Substitutions in a minibinder against an SRPBCC family protein

The target was an SRPBCC family protein from Myxococcia.

Target sequence: MTITVHAEARIARPVDVVFALAAGRTANLARFFMGHKPLIPAISSATLVGRDDPPVAGTLRDVALSDGTSIQERVLAFEAPRLHRYDMAKMNLLQRALCSNMVSEWRFEPDGEGASRVTWEYAIHERGLVGRMLGPMVARQFQRAMQSCLDNIGRAALAG

Starting binder sequence: MSDDDLDFADFFDDLTDEEEEALFALGVEIQRGIEEEGRLLTDADFDAFEAFVDSLPPEKREPNRRKLERYREMAKRQAEEARRRR

Co-folded model of the target and the binder:
């Protein structure tokens, strides 16, 4: 079974500005992804493995989380300024309790003059009955964390 | 309605932060056992989840207990299927 978690926002800045904050060369999602208590940790750092940027399909990213654990993401697509997709190369124990894989996808589209629509979806592929029991609770909190992250990106984009 | 049509939207959906943390810690420990032992969920695992449900305020117990019972039956079927495939 797959759980889909969705967040979106309209940001009154061009797509290239918004993409640069979320996924670009100097992007650091640790600025924006603050998690959601009690279950969703914040991102403490995110670092490309062996490359500075831009990432390509197959690029790995080490992500440290505020709960003291770490994960590793694998880029599946990086098509500036429109698309960034990645899944998990290494999951922590909490993720493994929920799922066999998670796939993240960011889409950035123009939405009128000088504005963007950002869509962020996670597809969470449940591992088994533990994931089915815990999944809805975690998905609700994860959605809130994702939406809060988009709101933070929007504020940063507008601030200049 | 089959077990495949289970609505998971409200399973453990009205827990406090403390209750959610406890449930998650339980799930993580069970997952650790599954990975270390190469095993499926057992009756002991479900007994632990039932103890968690029993620790909740009375108004939260019945809805979650009913769903947990359905999951236990699904786990029994999965275990029987795995044995037949071996």
């Amino acid at each position: 079974m797959t759980i889909t978690v969705h967040a979106e926002a309209r940001i009154a800045r061009p797509v290239d500005v918004v993409f640069a904050l979320a996924a670009g060369r100097t992007a650091n999602l640790a600025r924006f992804f603050m998690g959601h208590k009690p279950l969703i940790p914040a991102i403490s750092s995110a670092t490309l493995v062996g490359r500075d940027d831009p990432p390509v399909a197959g690029t790995l990213r080490d992500v440290a989380l505020s709960d003291g654990t770490s994960i590793q993401e694998r880029v599946l697509a990086f098509e500036a300024p429109r698309l960034h997709r990645y899944d998990m190369a290494k999951m922590n124990l909490l993720q493994r309790a929920l799922c066999s894989n998670m796939v993240s996808e960011w889409r950035f589209e123009p939405d009128g003059e000088g504005a963007s629509r950002v869509t962020w979806e996670y597809a969470i592929h449940e591992r088994g009955l533990v994931g089915r029991m815990l999944g809805p609770m975690v998905a609700r909190q994860f959605q809130r964390a994702m939406q809060s992250c988009l709101d933070n990106i929007g504020r940063a984009a507008l601030a200049g | 309605m089959s077990d495949d049509d289970l609505d998971f939207a409200d399973f453990f959906d009205d827990l406090t932060d403390e209750e959610e943390e406890a449930l998650f810690a339980l799930g993580v420990e069970i997952q650790r056992g599954i990975e270390e032992e190469g095993r499926l969920l057992t009756d002991a695992d479900f007994d632990a989840f039932e103890a968690f449900v029993d620790s909740l305020p009375p108004e939260k117990r019945e809805p979650n207990r009913r769903k947990l019972e359905r999951y236990r039956e699904m786990a029994k079927r999965q275990a029987e299927e795995a044995r037949r495939r071996r």

All structures were modeled rather than measured, so every effect on binding is a prediction.

Design 1 carried A75G, and its affinity for the target was estimated to be close to that of the starting binder. The binder's A75, in helix 3, only grazed the target's L129, and glycine did the same. Its methyl group apparently added little at this edge of the interface. The starting binder remained the current lead.

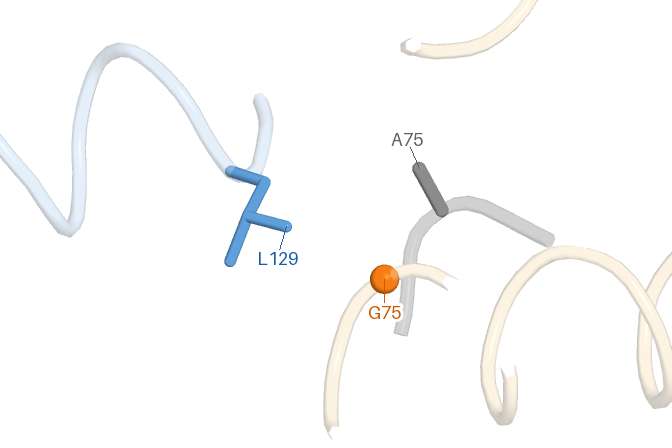
A75G beside the target's L129, with the old side chain in gray, the new one in orange and the target in blue. Here and below, any dashes link polar atoms that lie close in one sampled model; the discussion ignores those that don't recur across predictions.

Design 2, with E20K+E35T installed in helix 1, was predicted to be a superior binder. E20 had rested against the target's M137 and hydrogen-bonded to its Q141. Lysine gave up that bond and lay against both P38 and M137 of the target, nonpolar residues that may suit its long hydrocarbon stem. T35 lost the glutamate's salt bridge to target R96 and found no lasting partner. Elsewhere, the binder's Y71 gained a hydrogen bond to the backbone of target L129. Neither substitution could be credited alone, but the lost polar contacts were evidently dispensable. Both substitutions passed into the current lead.

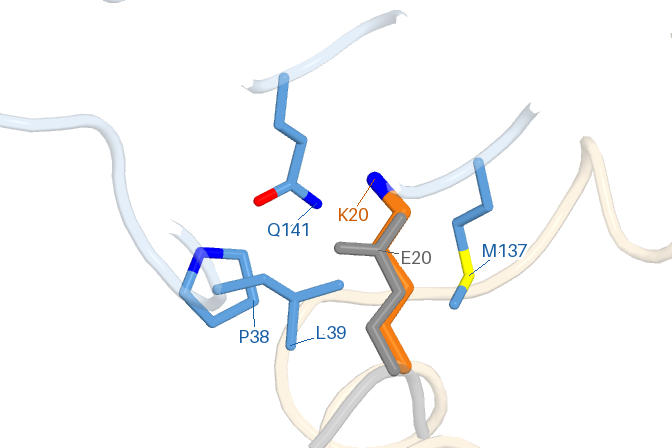
E20K with the target's P38, L39, M137 and Q141.

Design 3 introduced F24I+Q31I+L68A, and the predicted effect on affinity was severely detrimental. In helix 1, F24 had sat among the target's L39, L94, L98 and V138, and Q31 against its A97 and V130. L68, in helix 3, had only brushed target M133. The variant could not be placed reliably on the target, so there were no new contacts to explain the loss or to single out a substitution. The current lead was kept.

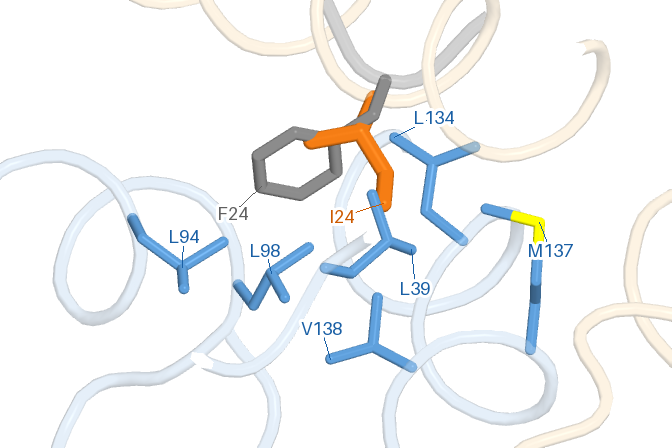
F24I, with the variant laid onto the earlier design's pose, among the target's L39, L94, L98, L134, M137 and V138.

Design 4 carried Y71W, and its affinity was estimated to be higher than that of the current lead. From helix 3, tyrosine had hydrogen-bonded to the backbone of target L129 and V130 and leaned on L129 and M133. Tryptophan kept the bond to L129 and the existing packing, while trading the bond to V130 for nonpolar contact with that residue. The larger indole ring probably covered this hydrophobic patch more fully while still offering a hydrogen-bond donor. Y71W joined E20K+E35T in the current lead.

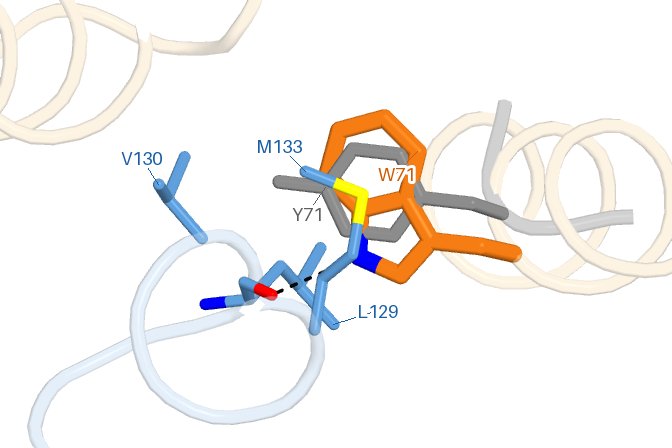
Y71W against the target's L129, V130 and M133.

Design 5, with F11Q installed, was expected to be a roughly equivalent binder. F11, in the loop before helix 1, had touched the target's M133 and made a backbone hydrogen bond to its R140. Glutamine lay against target P136 and R140 instead, hydrogen-bonding to the arginine. The binder's D13 gained a salt bridge to R140, while its A9 lost a backbone bond there. The loop seemed to have exchanged one set of contacts for another of similar worth, and the substitution was not adopted.

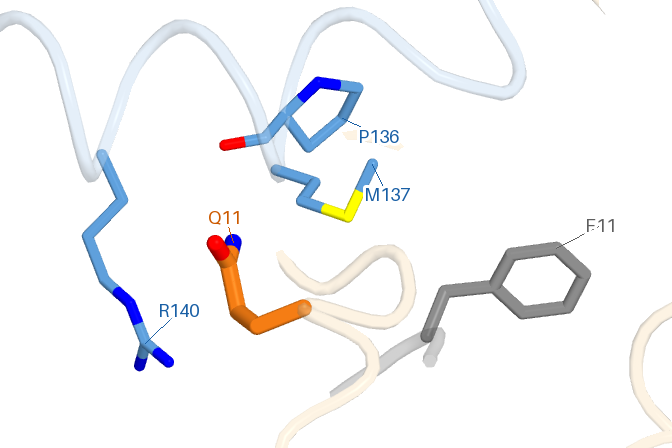
F11Q, with the old binder laid onto the new pose, near the target's P136, M137 and R140.

Design 6 introduced D3E+K20L+W71Y, and the computed effect on affinity was strongly detrimental. D3, in the N-terminal loop, had lacked a stable partner, whereas glutamate formed a salt bridge and a backbone hydrogen bond with target R132. L20 met the target's P38 and M137 as lysine had, and Y71 again hydrogen-bonded to target V130 in place of packing against it. Removing the tryptophan likely contributed, though the contacts did not explain the size of the drop. The current lead stood.

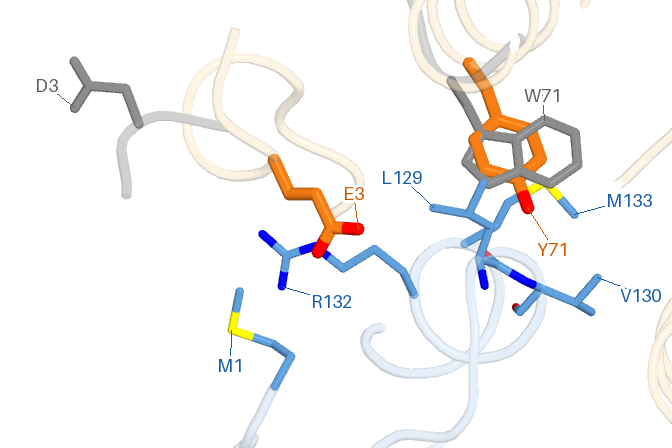
W71Y and D3E with the target's M1, L129, V130, R132 and M133.

Design 7 carried K20L+A48L+W71Y, and its affinity was estimated to be far below that of the current lead. L20 preserved the contacts with target P38 and M137, and binder position 48, in helix 2, had no persistent target contact with either side chain. Y71 still lay against the target's L129 and M133, but without the tryptophan's backbone hydrogen bond or its contact with V130. That poorer fit was a plausible cause, although the leucines might also have had a cost. None of these substitutions was kept.

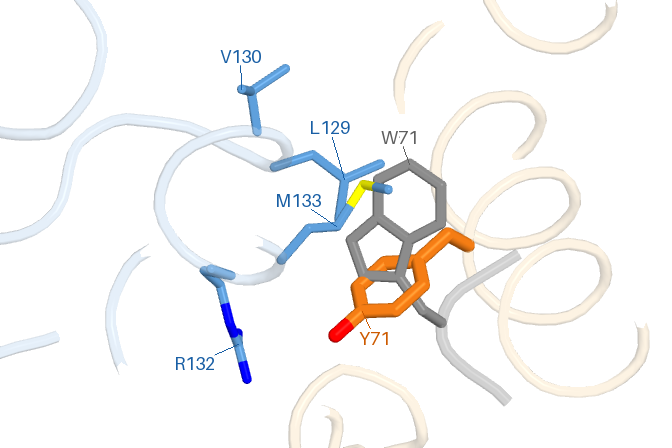
W71Y with the target's L129, V130, R132 and M133.

Design 8, with F8V installed, was predicted to be a greatly inferior binder. F8, in the N-terminal loop, had lain against the target's R132, while valine held no steady contact. The binder's A9 also lost its backbone hydrogen bond to target R140, and a new salt bridge from binder D10 to that arginine did not compensate. An aromatic ring offers a broad face to an arginine side chain, and valine was probably too short to anchor the loop in the same way. F8 stayed.

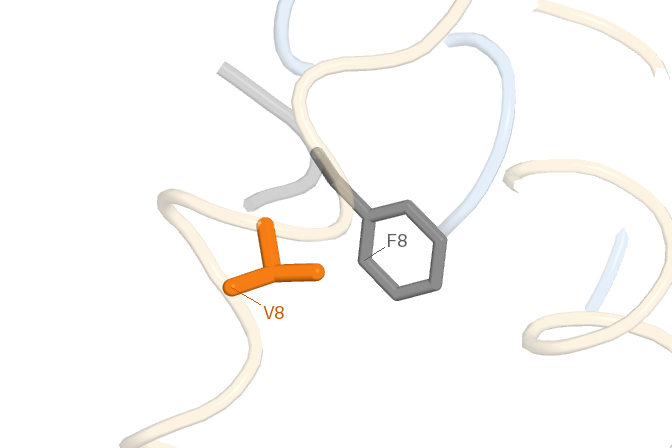
F8V, with the old binder laid onto the new pose and no target residue near enough to be drawn.

Design 9 introduced D17K+M74L, and the modeled effect on affinity was sharply detrimental. At position 17 in helix 1, lysine touched the target's P38 as aspartate had, but the binder's K20 lost its own contact with that proline. In helix 3, M74 had reached target L129 and R132, and the branched leucine reached only L129. Repulsion between K17 and K20, about a helical turn apart, and the shorter reach of leucine were both possible causes. The current lead was unchanged.

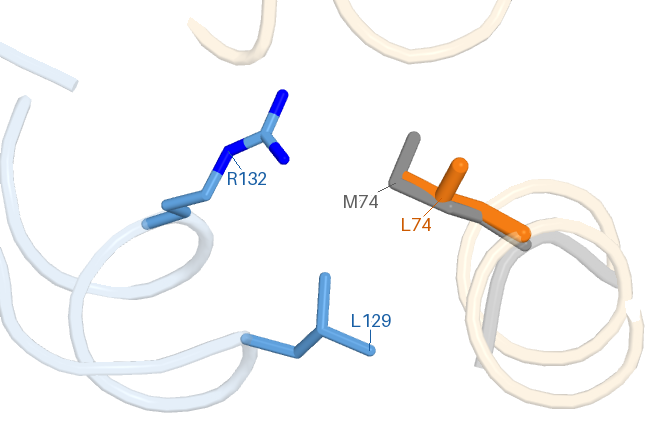
M74L beside the target's L129 and R132.

Design 10 carried L23F, and its affinity was estimated to be lower than that of the current lead. L23, in helix 1, had fitted against the target's L134 and M137, whereas phenylalanine met M133 and L134. The binder's F24 gained contact with target L134 and M137, but its Q31 parted from target A97 and its Q78 from target L129. The bulkier ring may have shifted how the helices were seated. Leucine was retained.

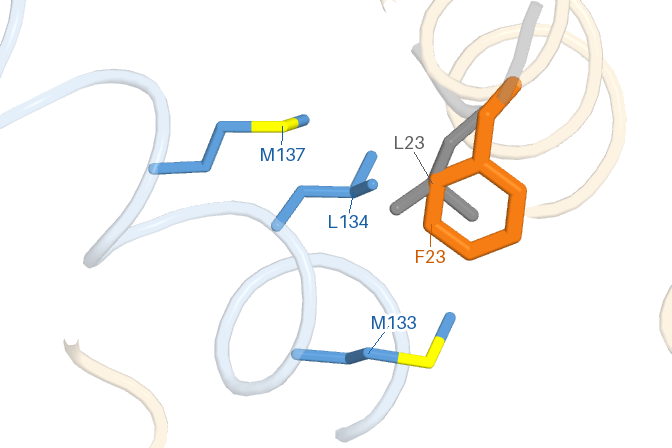
L23F among the target's M133, L134 and M137.

Design 11, with F11N installed, was predicted to bind about as well as the current lead. Asparagine gave up the ring's contact with target M133 and rested against R140. Much as with glutamine, the binder's F12 picked up target M137 and its D13 formed a salt bridge to R140. This again suggested that the loop could rearrange to offset the loss of the ring at position 11. The current lead kept F11.

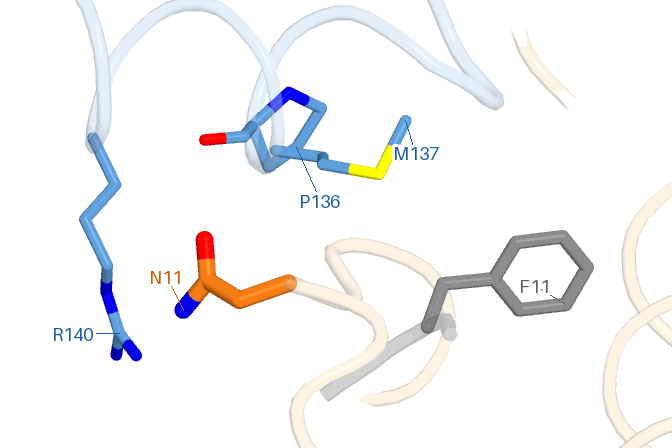
F11N, with the old binder laid onto the new pose, near the target's P136, M137 and R140.

Design 12 introduced D17Q, and the expected effect on affinity was detrimental. Glutamine still touched the target's P38, yet the binder's K20 lost contact with that proline, and its V28 with target L98. K20 had also come away in the design containing D17K. One reading was that the negative charge of D17 held the nearby lysine in position against the target, which neither a neutral nor a positive residue could do. D17 stayed.

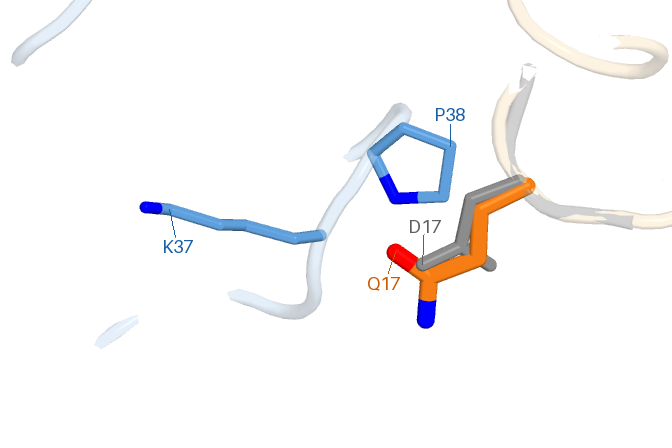
D17Q beside the target's K37 and P38.

Design 13 carried G27S+V28W+I30F, and its affinity was estimated to be much lower than that of the current lead. All three positions lay in helix 1. G27 had skimmed the target's V130 and L134, V28 had nestled against its L94 and L98, and I30 had just reached its V130. No dependable binding pose emerged for the variant. Every substitution added bulk, so crowding was a reasonable inference, but no contacts were available to confirm it. The variant was set aside.

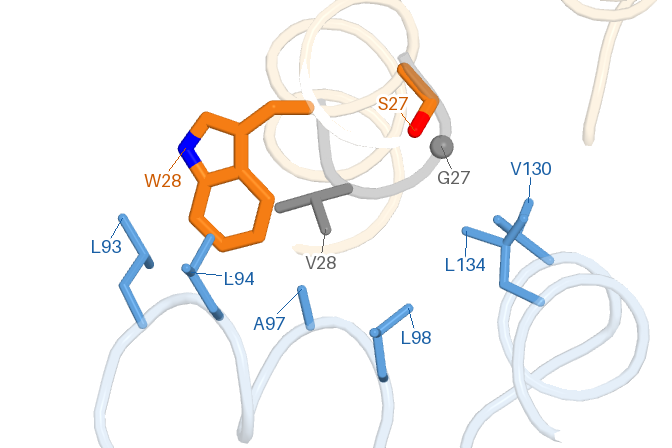
V28W and G27S, with the variant laid onto the earlier design's pose, near the target's L93, L94, A97, L98, V130 and L134.

Design 14, with D3E+F24I+R32Q installed, was computed to be a superior binder. F24 had contacted the target's L39, L98 and V138; isoleucine kept L39 and V138 and exchanged L98 for L134 and M137. Further along helix 1, Q32 touched target L93 as arginine had, and E3, like D3, had no steady partner. The compact isoleucine may have settled better among these aliphatic side chains, though its share of the gain was not isolated. Its presence here also suggested that F24I alone had not caused the loss in design 3. All three substitutions entered the current lead.

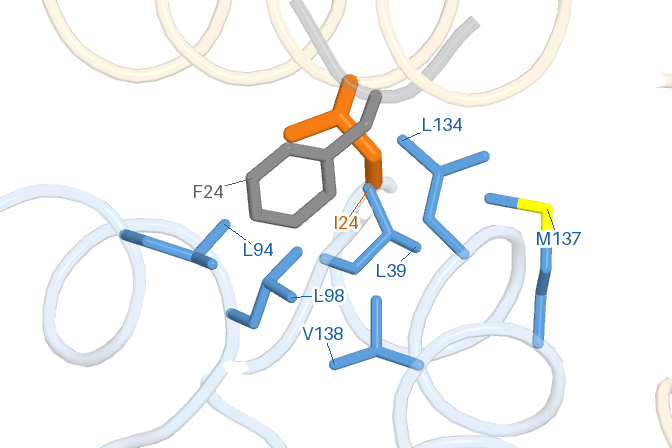
F24I among the target's L39, L94, L98, L134, M137 and V138.

Design 15 introduced W71Y alone, and the predicted effect on affinity was detrimental. Tyrosine kept the packing against target L129 and M133 and added R132, but its hydrogen bond went to the backbone of R132 instead of L129. The binder's F8 also lost contact with target M133. The result agreed with design 4. Since tryptophan was favored here even without packing against target V130, its advantage probably lay in the overall size and fit of the ring. W71 was retained.

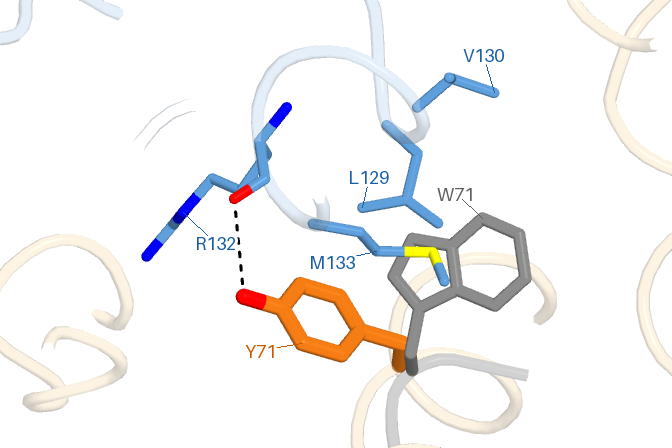
W71Y beside the target's L129, V130, R132 and M133.

Design 16 carried K20L+W71Y, and its affinity was estimated to be below that of the current lead. L20 matched the lysine's contacts with target P38, L39 and M137. Y71 lay against target L129 and M133 without the backbone hydrogen bond, and the binder's F8 and F12 both came away from M133. W71Y alone had already lowered predicted affinity, so no separate penalty could be assigned to leucine. Neither substitution was kept.

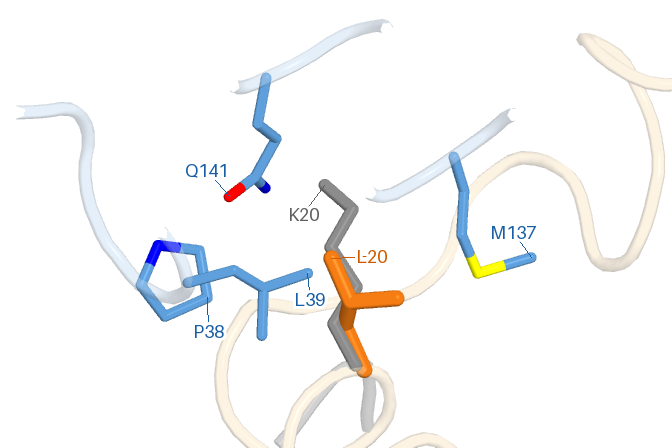
K20L with the target's P38, L39, M137 and Q141.

The best binder overall was design 14, which differed from the start by D3E+E20K+F24I+R32Q+E35T+Y71W. It was predicted to bind far better than the starting binder, and its interface was modeled with confidence.

Final binder sequence: MSEDDLDFADFFDDLTDEEKEALIALGVEIQQGITEEGRLLTDADFDAFEAFVDSLPPEKREPNRRKLERWREMAKRQAEEARRRR

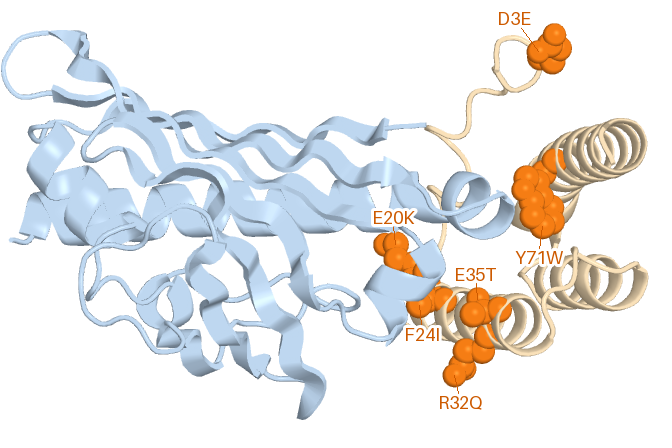
The whole final complex, with the target in pale blue, the binder in pale orange and the side chains that differ from the start as orange spheres.

Taken together, the predictions favored a binder that covered the target's hydrophobic surface with well-fitted side chains. The clearest preferences were for tryptophan at binder position 71, packing against target L129 and M133 and bonding to the L129 backbone; phenylalanine at 8, against target R132; leucine at 23, against target L134 and M137; and aspartate at 17, beside target P38. Lysine at 20 and isoleucine at 24, both touching target L39 and M137, belonged to favored combinations but were never tested alone. Binder position 11 tolerated polar amides, and position 75 tolerated glycine.

The predictions argued against shrinking the binder's aromatic residues at 8 and 71, placing a ring at 23, removing the negative charge at 17, or enlarging 27, 28 and 30 together. New salt bridges to the target's R132 or R140 did not rescue designs that had given up aromatic packing at 8 or 71.